# A nanobody against a DUF1840 protein, swap by swap

The starting design is a nanobody that sits against a DUF1840 domain-containing protein from Burkholderiaceae, mainly through CDR2 and CDR3.

Target sequence: MLVKFHSNATPDVVMLRDLAGYLLGIIGKRIGSRGVILHDEVGTAIDRLETVLKEDERIAYEHGAVYHPLSRTAEPSGMGLQSRALPFLDMLREARRKDADIIWSA

Starting nanobody: QVQLVESGGGLVQPGGSLRLSCAASGFTISSYIMTWVRQAPGKGPEWIATILSRGWAEYADSTKGRFTISRDNAKNTLYLQMTSLKPEDTALYYCARLKSFDGDDPDFDYRGPGTQVTVSS

CDR3 lies along target residues Lys29 to Val36, hydrogen bonding to their backbone. CDR2 covers the target's His6, Asn8, Asp101 and Ile103, while Ile33 of CDR1 reaches target Val36, Leu38 and Asp101. Numbering is sequential along each chain and follows no antibody scheme. All structures and changes in binding here are computed, not measured.

## CDR3 and the neighbouring CDR2

The first design puts proline in place of Glu58 and lysine in place of Gly103, and is predicted to bind more weakly than the start, our baseline. Originally, Glu58 rests against target Ile103 and Gly103 shares a backbone hydrogen bond with target Arg30. The variant has no reliable pose, and neither swap can be singled out.

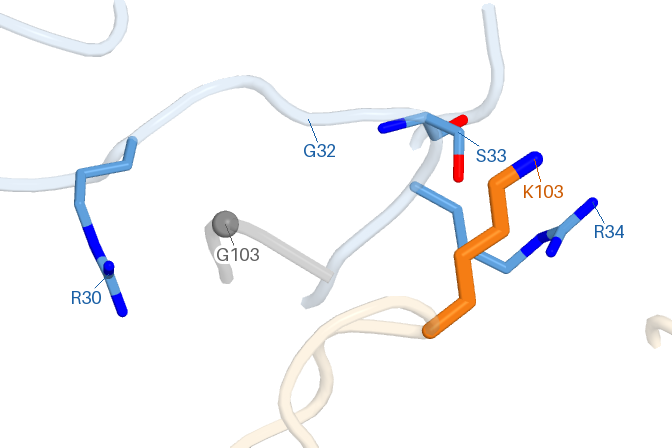
Lysine (orange) in place of Gly103 (gray), overlaid on the earlier pose, with target Arg30, Gly32, Ser33 and Arg34 in blue. Each close-up shows one of several predicted models, with close polar atoms joined by dashes; a bond that most other predictions lack is treated as absent in the text.

With leucine in place of Phe101, the target is expected to be held more weakly. Phe101 lies across target Arg34, Gly35 and Val36, pairing its backbone with that of Val36. Leucine's placement is uncertain, but it may cover this stretch less well than a flat ring.

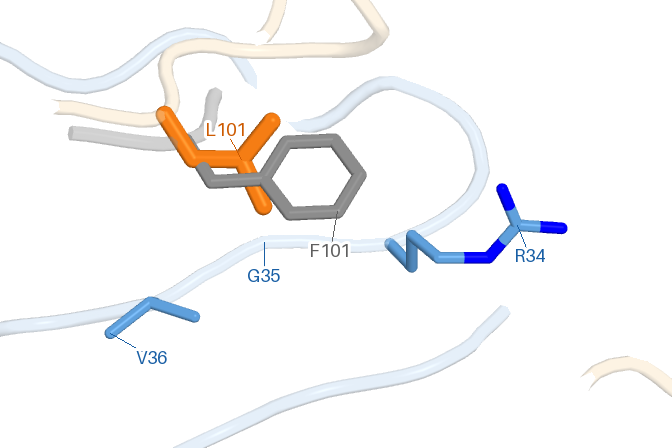
Leucine in place of Phe101, beside target Arg34, Gly35 and Val36.

Aspartate in place of Ser53, together with isoleucine in place of Phe101, impairs predicted binding. Ser53 hydrogen bonds to target Asp101, which could repel an aspartate, and the ring at 101 is gone too. Without a trustworthy pose, either remains a possible cause.

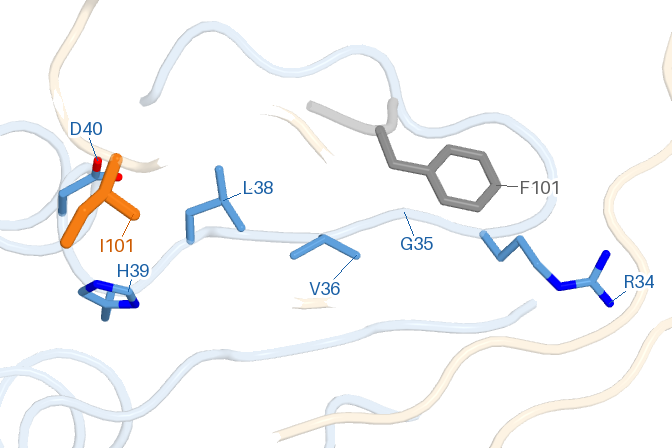
Isoleucine in place of Phe101, overlaid on the earlier pose near target Arg34, Gly35, Val36 and Leu38.

The next design has arginine in place of Asp102 and is modelled as a weaker binder. Asp102 nestles against target Lys29, Arg30 and Trp104, forming a salt bridge with Arg30 and a hydrogen bond to its backbone. The new arrangement is unclear, but reversing the charge plausibly turns attraction into repulsion.

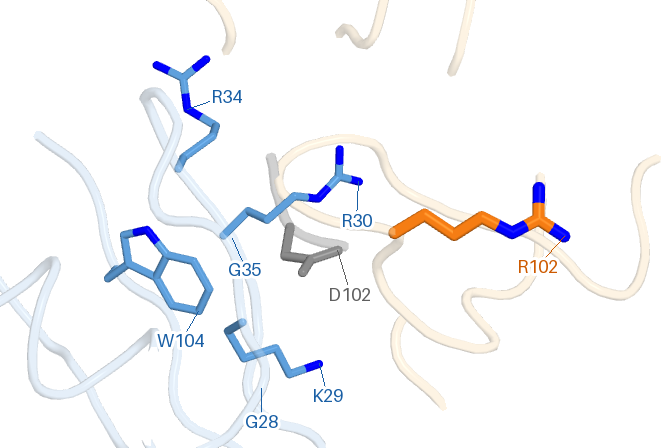
Arginine in place of Asp102, overlaid on the earlier pose near target Lys29, Arg30 and Trp104.

Put methionine in place of Lys99, and the predicted hold on the target loosens. Lys99 only grazes target Leu38 and the variant cannot be placed reliably, so the contacts do not explain the loss.

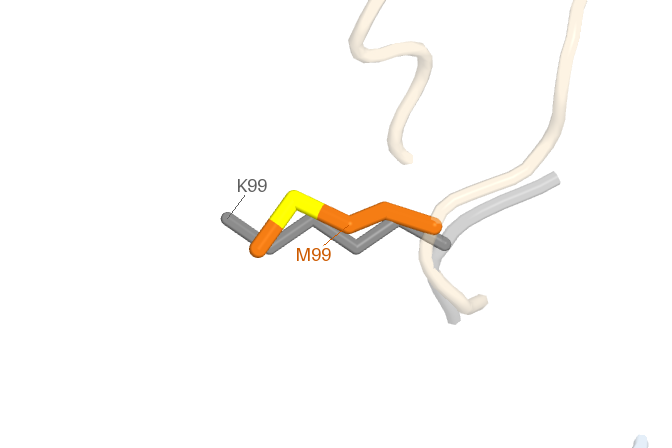
Methionine in place of Lys99, with no target residue close enough to draw.

Serine in place of Arg54, with asparagine in place of Asp102, lowers predicted affinity. In the baseline, Arg54 touches target Asn8 and Asp102 pairs with target Arg30. Neutral asparagine cannot keep that salt bridge, though with two swaps and no dependable pose the blame is uncertain.

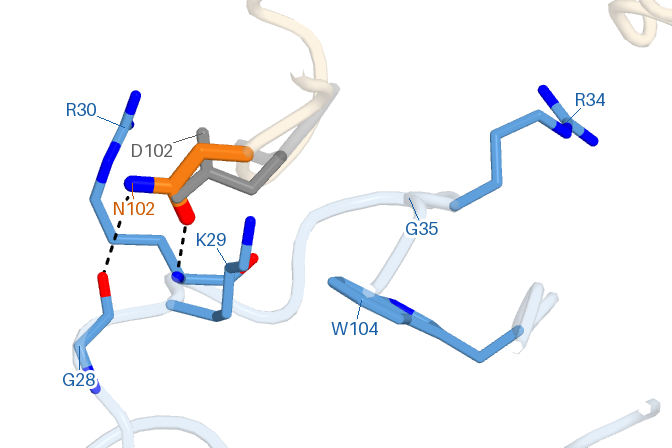
Asparagine in place of Asp102, near target Lys29, Arg30 and Trp104.

A design with isoleucine in place of Leu52 and aspartate in place of Gly103 is computed to bind more weakly. Leu52 normally meets target Ile103, and Gly103 the backbone of target Arg30. Aspartate may crowd that close approach, but no firm pose confirms it. The start remains the baseline.

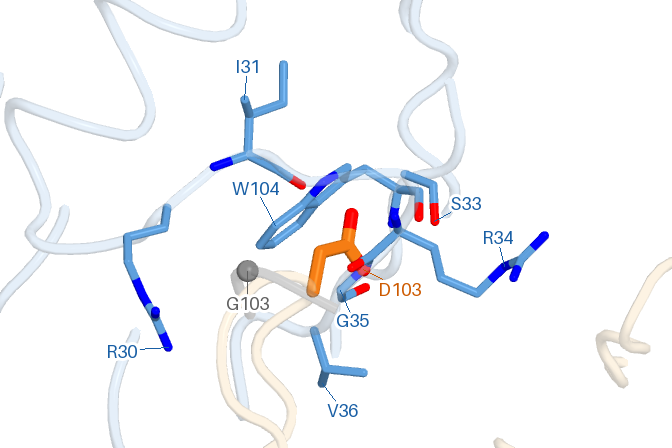
Aspartate in place of Gly103, overlaid on the earlier pose near target Arg30, Ile31, Ser33 and Arg34.

## CDR2 and CDR1 around target Asn8 and Asp101

With isoleucine in place of Leu52 and asparagine in place of Arg54, the target is expected to be held about equally tightly. The new residues keep the old partners, target Ile103 and Asn8 respectively. Binder Trp56 now also reaches Ile103, without evident benefit, and neither swap is kept.

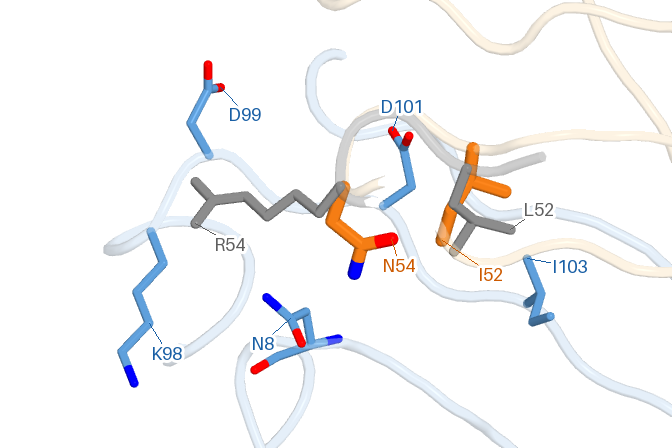
Isoleucine in place of Leu52 and asparagine in place of Arg54, near target Asn8, Asp101 and Ile103.

Lysine in place of Arg54 improves predicted binding and enters the baseline. Where arginine leans on target Asn8, lysine lies against target Ala100, and binder Ser53 gains a backbone hydrogen bond to target Asp101. The charge is unchanged, so the slimmer side chain probably just fits this loop better.

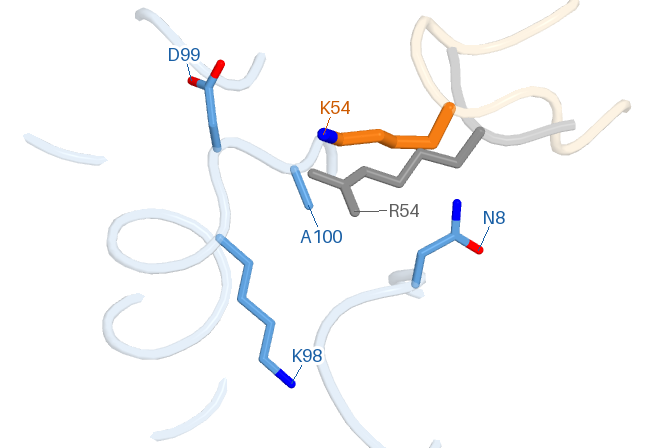
Lysine in place of Arg54, near target Asn8, Lys98, Asp99 and Ala100.

Next comes proline in place of Ile33. This binder is predicted to bind far more strongly and becomes the baseline. Isoleucine touches target Leu38 and Asp101, whereas proline keeps only Leu38. Meanwhile, binder Leu52 reaches target Val36, and Lys54 gains a backbone hydrogen bond to target Asn8. The compact, rigid ring may let its neighbours settle closer.

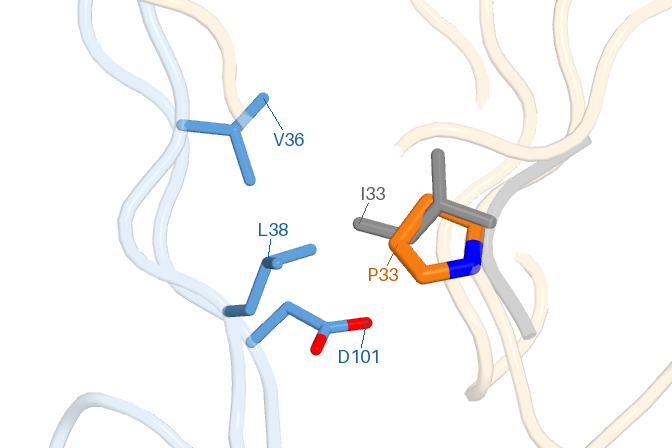
Proline in place of Ile33, beside target Val36, Leu38 and Asp101.

Put isoleucine in place of Trp56, and the modelled grip stays about the same. The side chain trades target His6 for Asn8 and Ile103, while binder Lys54 stops packing against Asn8 and Leu98 leaves target Val36. Gains and losses seem to cancel, and the baseline stands.

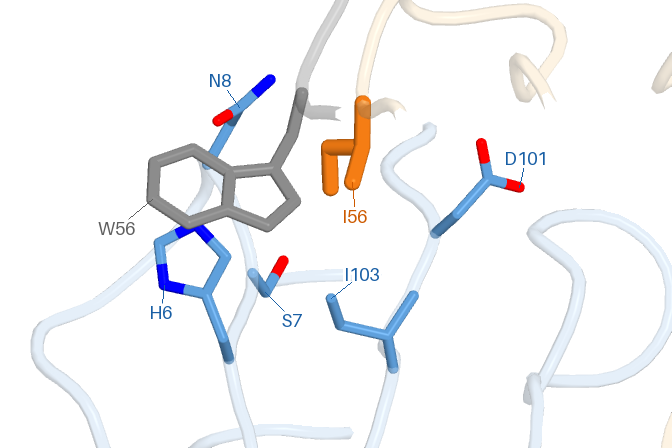
Isoleucine in place of Trp56, near target His6, Asn8 and Ile103.

## CDR3 and CDR2 around target Arg34

Glutamate in place of Asp104 impairs predicted binding. Aspartate fits against target Gly32 and Ser33, hydrogen bonding to Ser33 and to the backbone of Ser33 and Arg34. Glutamate hardly meets this loop, and target Arg30 loses a backbone hydrogen bond with binder Asp102 and a salt bridge with Asp105. The same charge on a longer arm apparently does not fit.

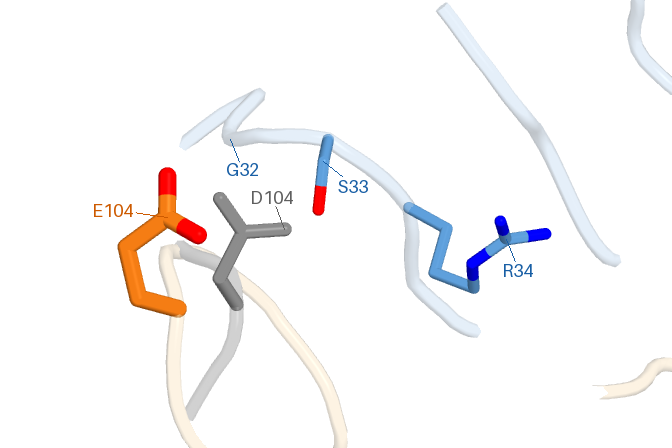
Glutamate in place of Asp104, beside target Gly32, Ser33 and Arg34.

A design combining isoleucine in place of Trp56 with methionine in place of Glu58 is predicted to bind more strongly, and both swaps are carried forward. Ile56 again trades target His6 for Asn8 and Ile103. Met58 spans target Arg34, Val36 and Ile103, where glutamate meets only Ile103.

Nearby, binder Ser53 switches its hydrogen bonding from target Asp101 to His39, Lys54 gains target His39 and Asp99, and Leu52 leaves Ile103. Since Ile56 alone makes little difference, the gain likely comes from methionine covering a greasy patch, by itself or with isoleucine's help.

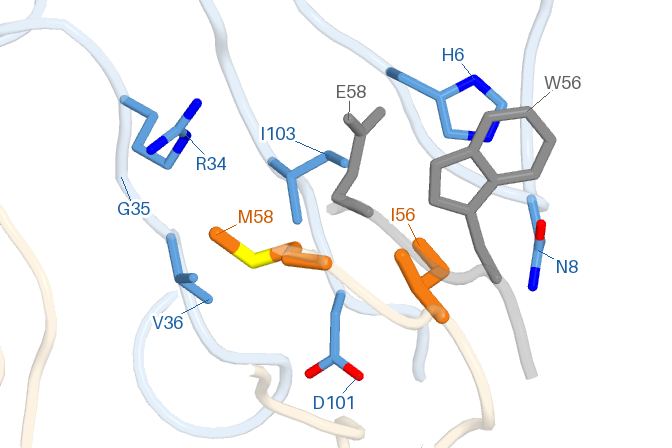
Isoleucine in place of Trp56 and methionine in place of Glu58, near target His6, Asn8, Arg34, Val36 and Ile103.

With isoleucine in place of Gly103, the target is expected to be held far more weakly. Contact with target Arg34 replaces the backbone bond to Arg30. Binder Phe101 loses Arg34 and its backbone pairing with target Val36, and Asp102 leaves target Lys29. The bulk appears to dislodge CDR3, outweighing a new backbone hydrogen bond from binder Tyr59 to Arg34.

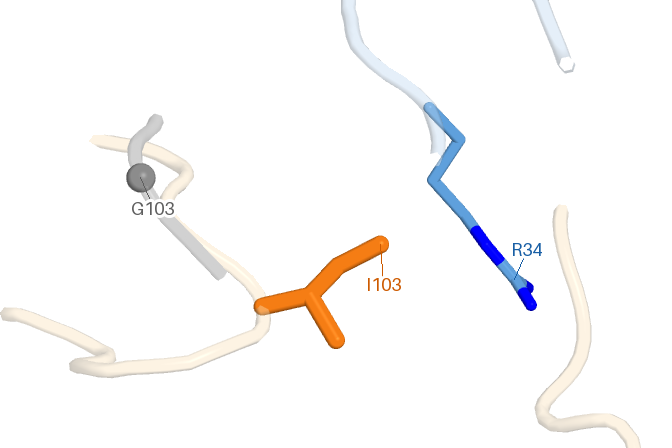
Isoleucine in place of Gly103 beside target Arg34, with the old binder overlaid on the new pose.

Aspartate in place of Tyr59 leaves predicted binding about where it is and is not kept. Tyrosine only brushes target Arg34. Aspartate makes a backbone hydrogen bond to it, but binder Met58 loses its Arg34 contact, perhaps an even trade.

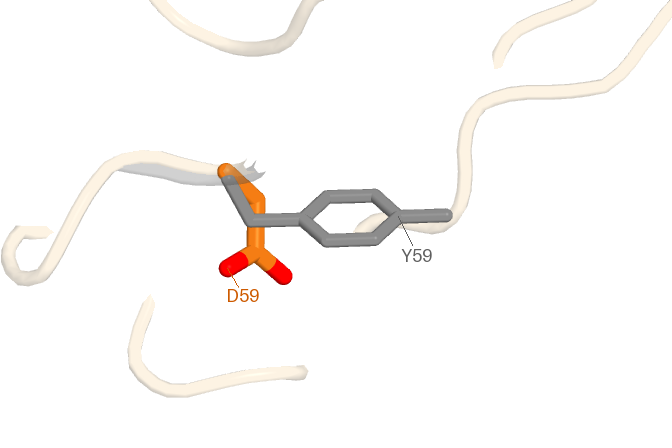
Aspartate in place of Tyr59, with no target residue near enough to show.

The design with alanine in place of Gly103 is computed to bind about as strongly as the baseline, so glycine stays. Alanine keeps the backbone bond to target Arg30, rests against that residue and adds a backbone bond to Arg34. Binder Asp104 also gains a backbone bond and a salt bridge with Arg34. A methyl group seems to fit, though the extra contacts bring no clear gain.

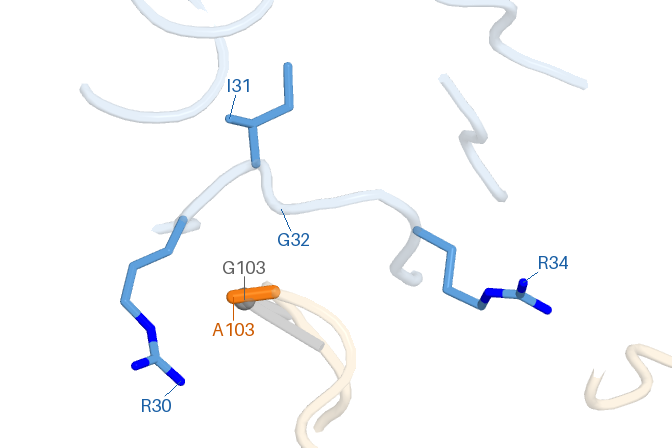
Alanine in place of Gly103, near target Arg30, Ile31, Gly32 and Arg34.

Put glutamate in place of Gly103, and the predicted hold becomes far weaker. Glutamate hydrogen bonds to target Ser33 and forms a salt bridge with Arg34, to which binder Tyr59 also bonds. However, binder positions 102 and 103 lose their bonds to the backbone of target Arg30, Asp102 leaves Lys29, and Phe101 no longer pairs with the Val36 backbone. The new contacts seem a poor substitute for a seated loop.

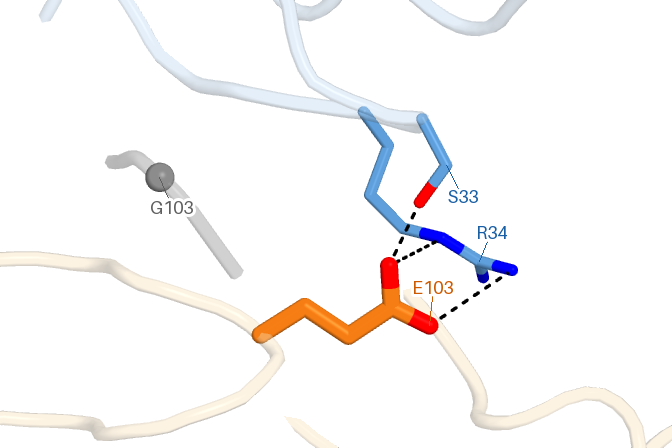
Glutamate in place of Gly103 beside target Ser33 and Arg34, with the old binder overlaid on the new pose.

Isoleucine in place of Phe101, this time alone, greatly impairs predicted binding. It keeps the packing and backbone bond with target Val36 but touches Gly35 instead of Arg34. Binder Asp104 also loses its packing against target Gly32 and Ser33 and its bond to the Arg34 backbone, suggesting that the ring helps position the rest of CDR3.

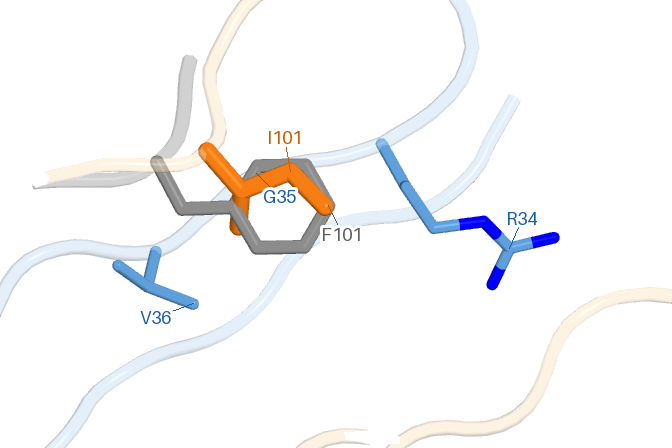
Isoleucine in place of Phe101, beside target Arg34, Gly35 and Val36.

## The whole interface

The best design overall carries Pro33, Lys54, Ile56 and Met58, and is predicted to bind far more strongly than the start. In its confidently modelled interface, Lys54 forms a salt bridge with target Asp99, and framework residues Trp47 and Asp61 engage target Arg34.

Final nanobody: QVQLVESGGGLVQPGGSLRLSCAASGFTISSYPMTWVRQAPGKGPEWIATILSKGIAMYADSTKGRFTISRDNAKNTLYLQMTSLKPEDTALYYCARLKSFDGDDPDFDYRGPGTQVTVSS

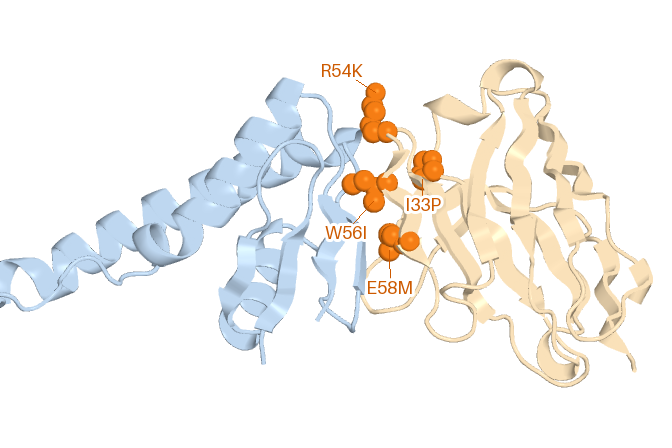
The final complex, with the target pale blue, the binder pale orange and side chains that differ from the start as orange spheres.

The predictions favor a CDR3 seated closely against the target's backbone from Arg30 to Val36. On the binder, that means an aromatic ring at 101, aspartate at 102 facing target Arg30, glycine or alanine at 103, and the short reach of aspartate at 104. Elsewhere they favor compact proline at 33, lysine at 54, and hydrophobic methionine at 58 alongside isoleucine at 56. Position 59 appears more forgiving.

They argue against leucine or isoleucine at 101, a reversed charge at 102, large side chains at 103, glutamate at 104 and methionine at 99. Above all, they disfavor new side-chain contacts that come at the cost of CDR3's hydrogen bonds to the target's backbone.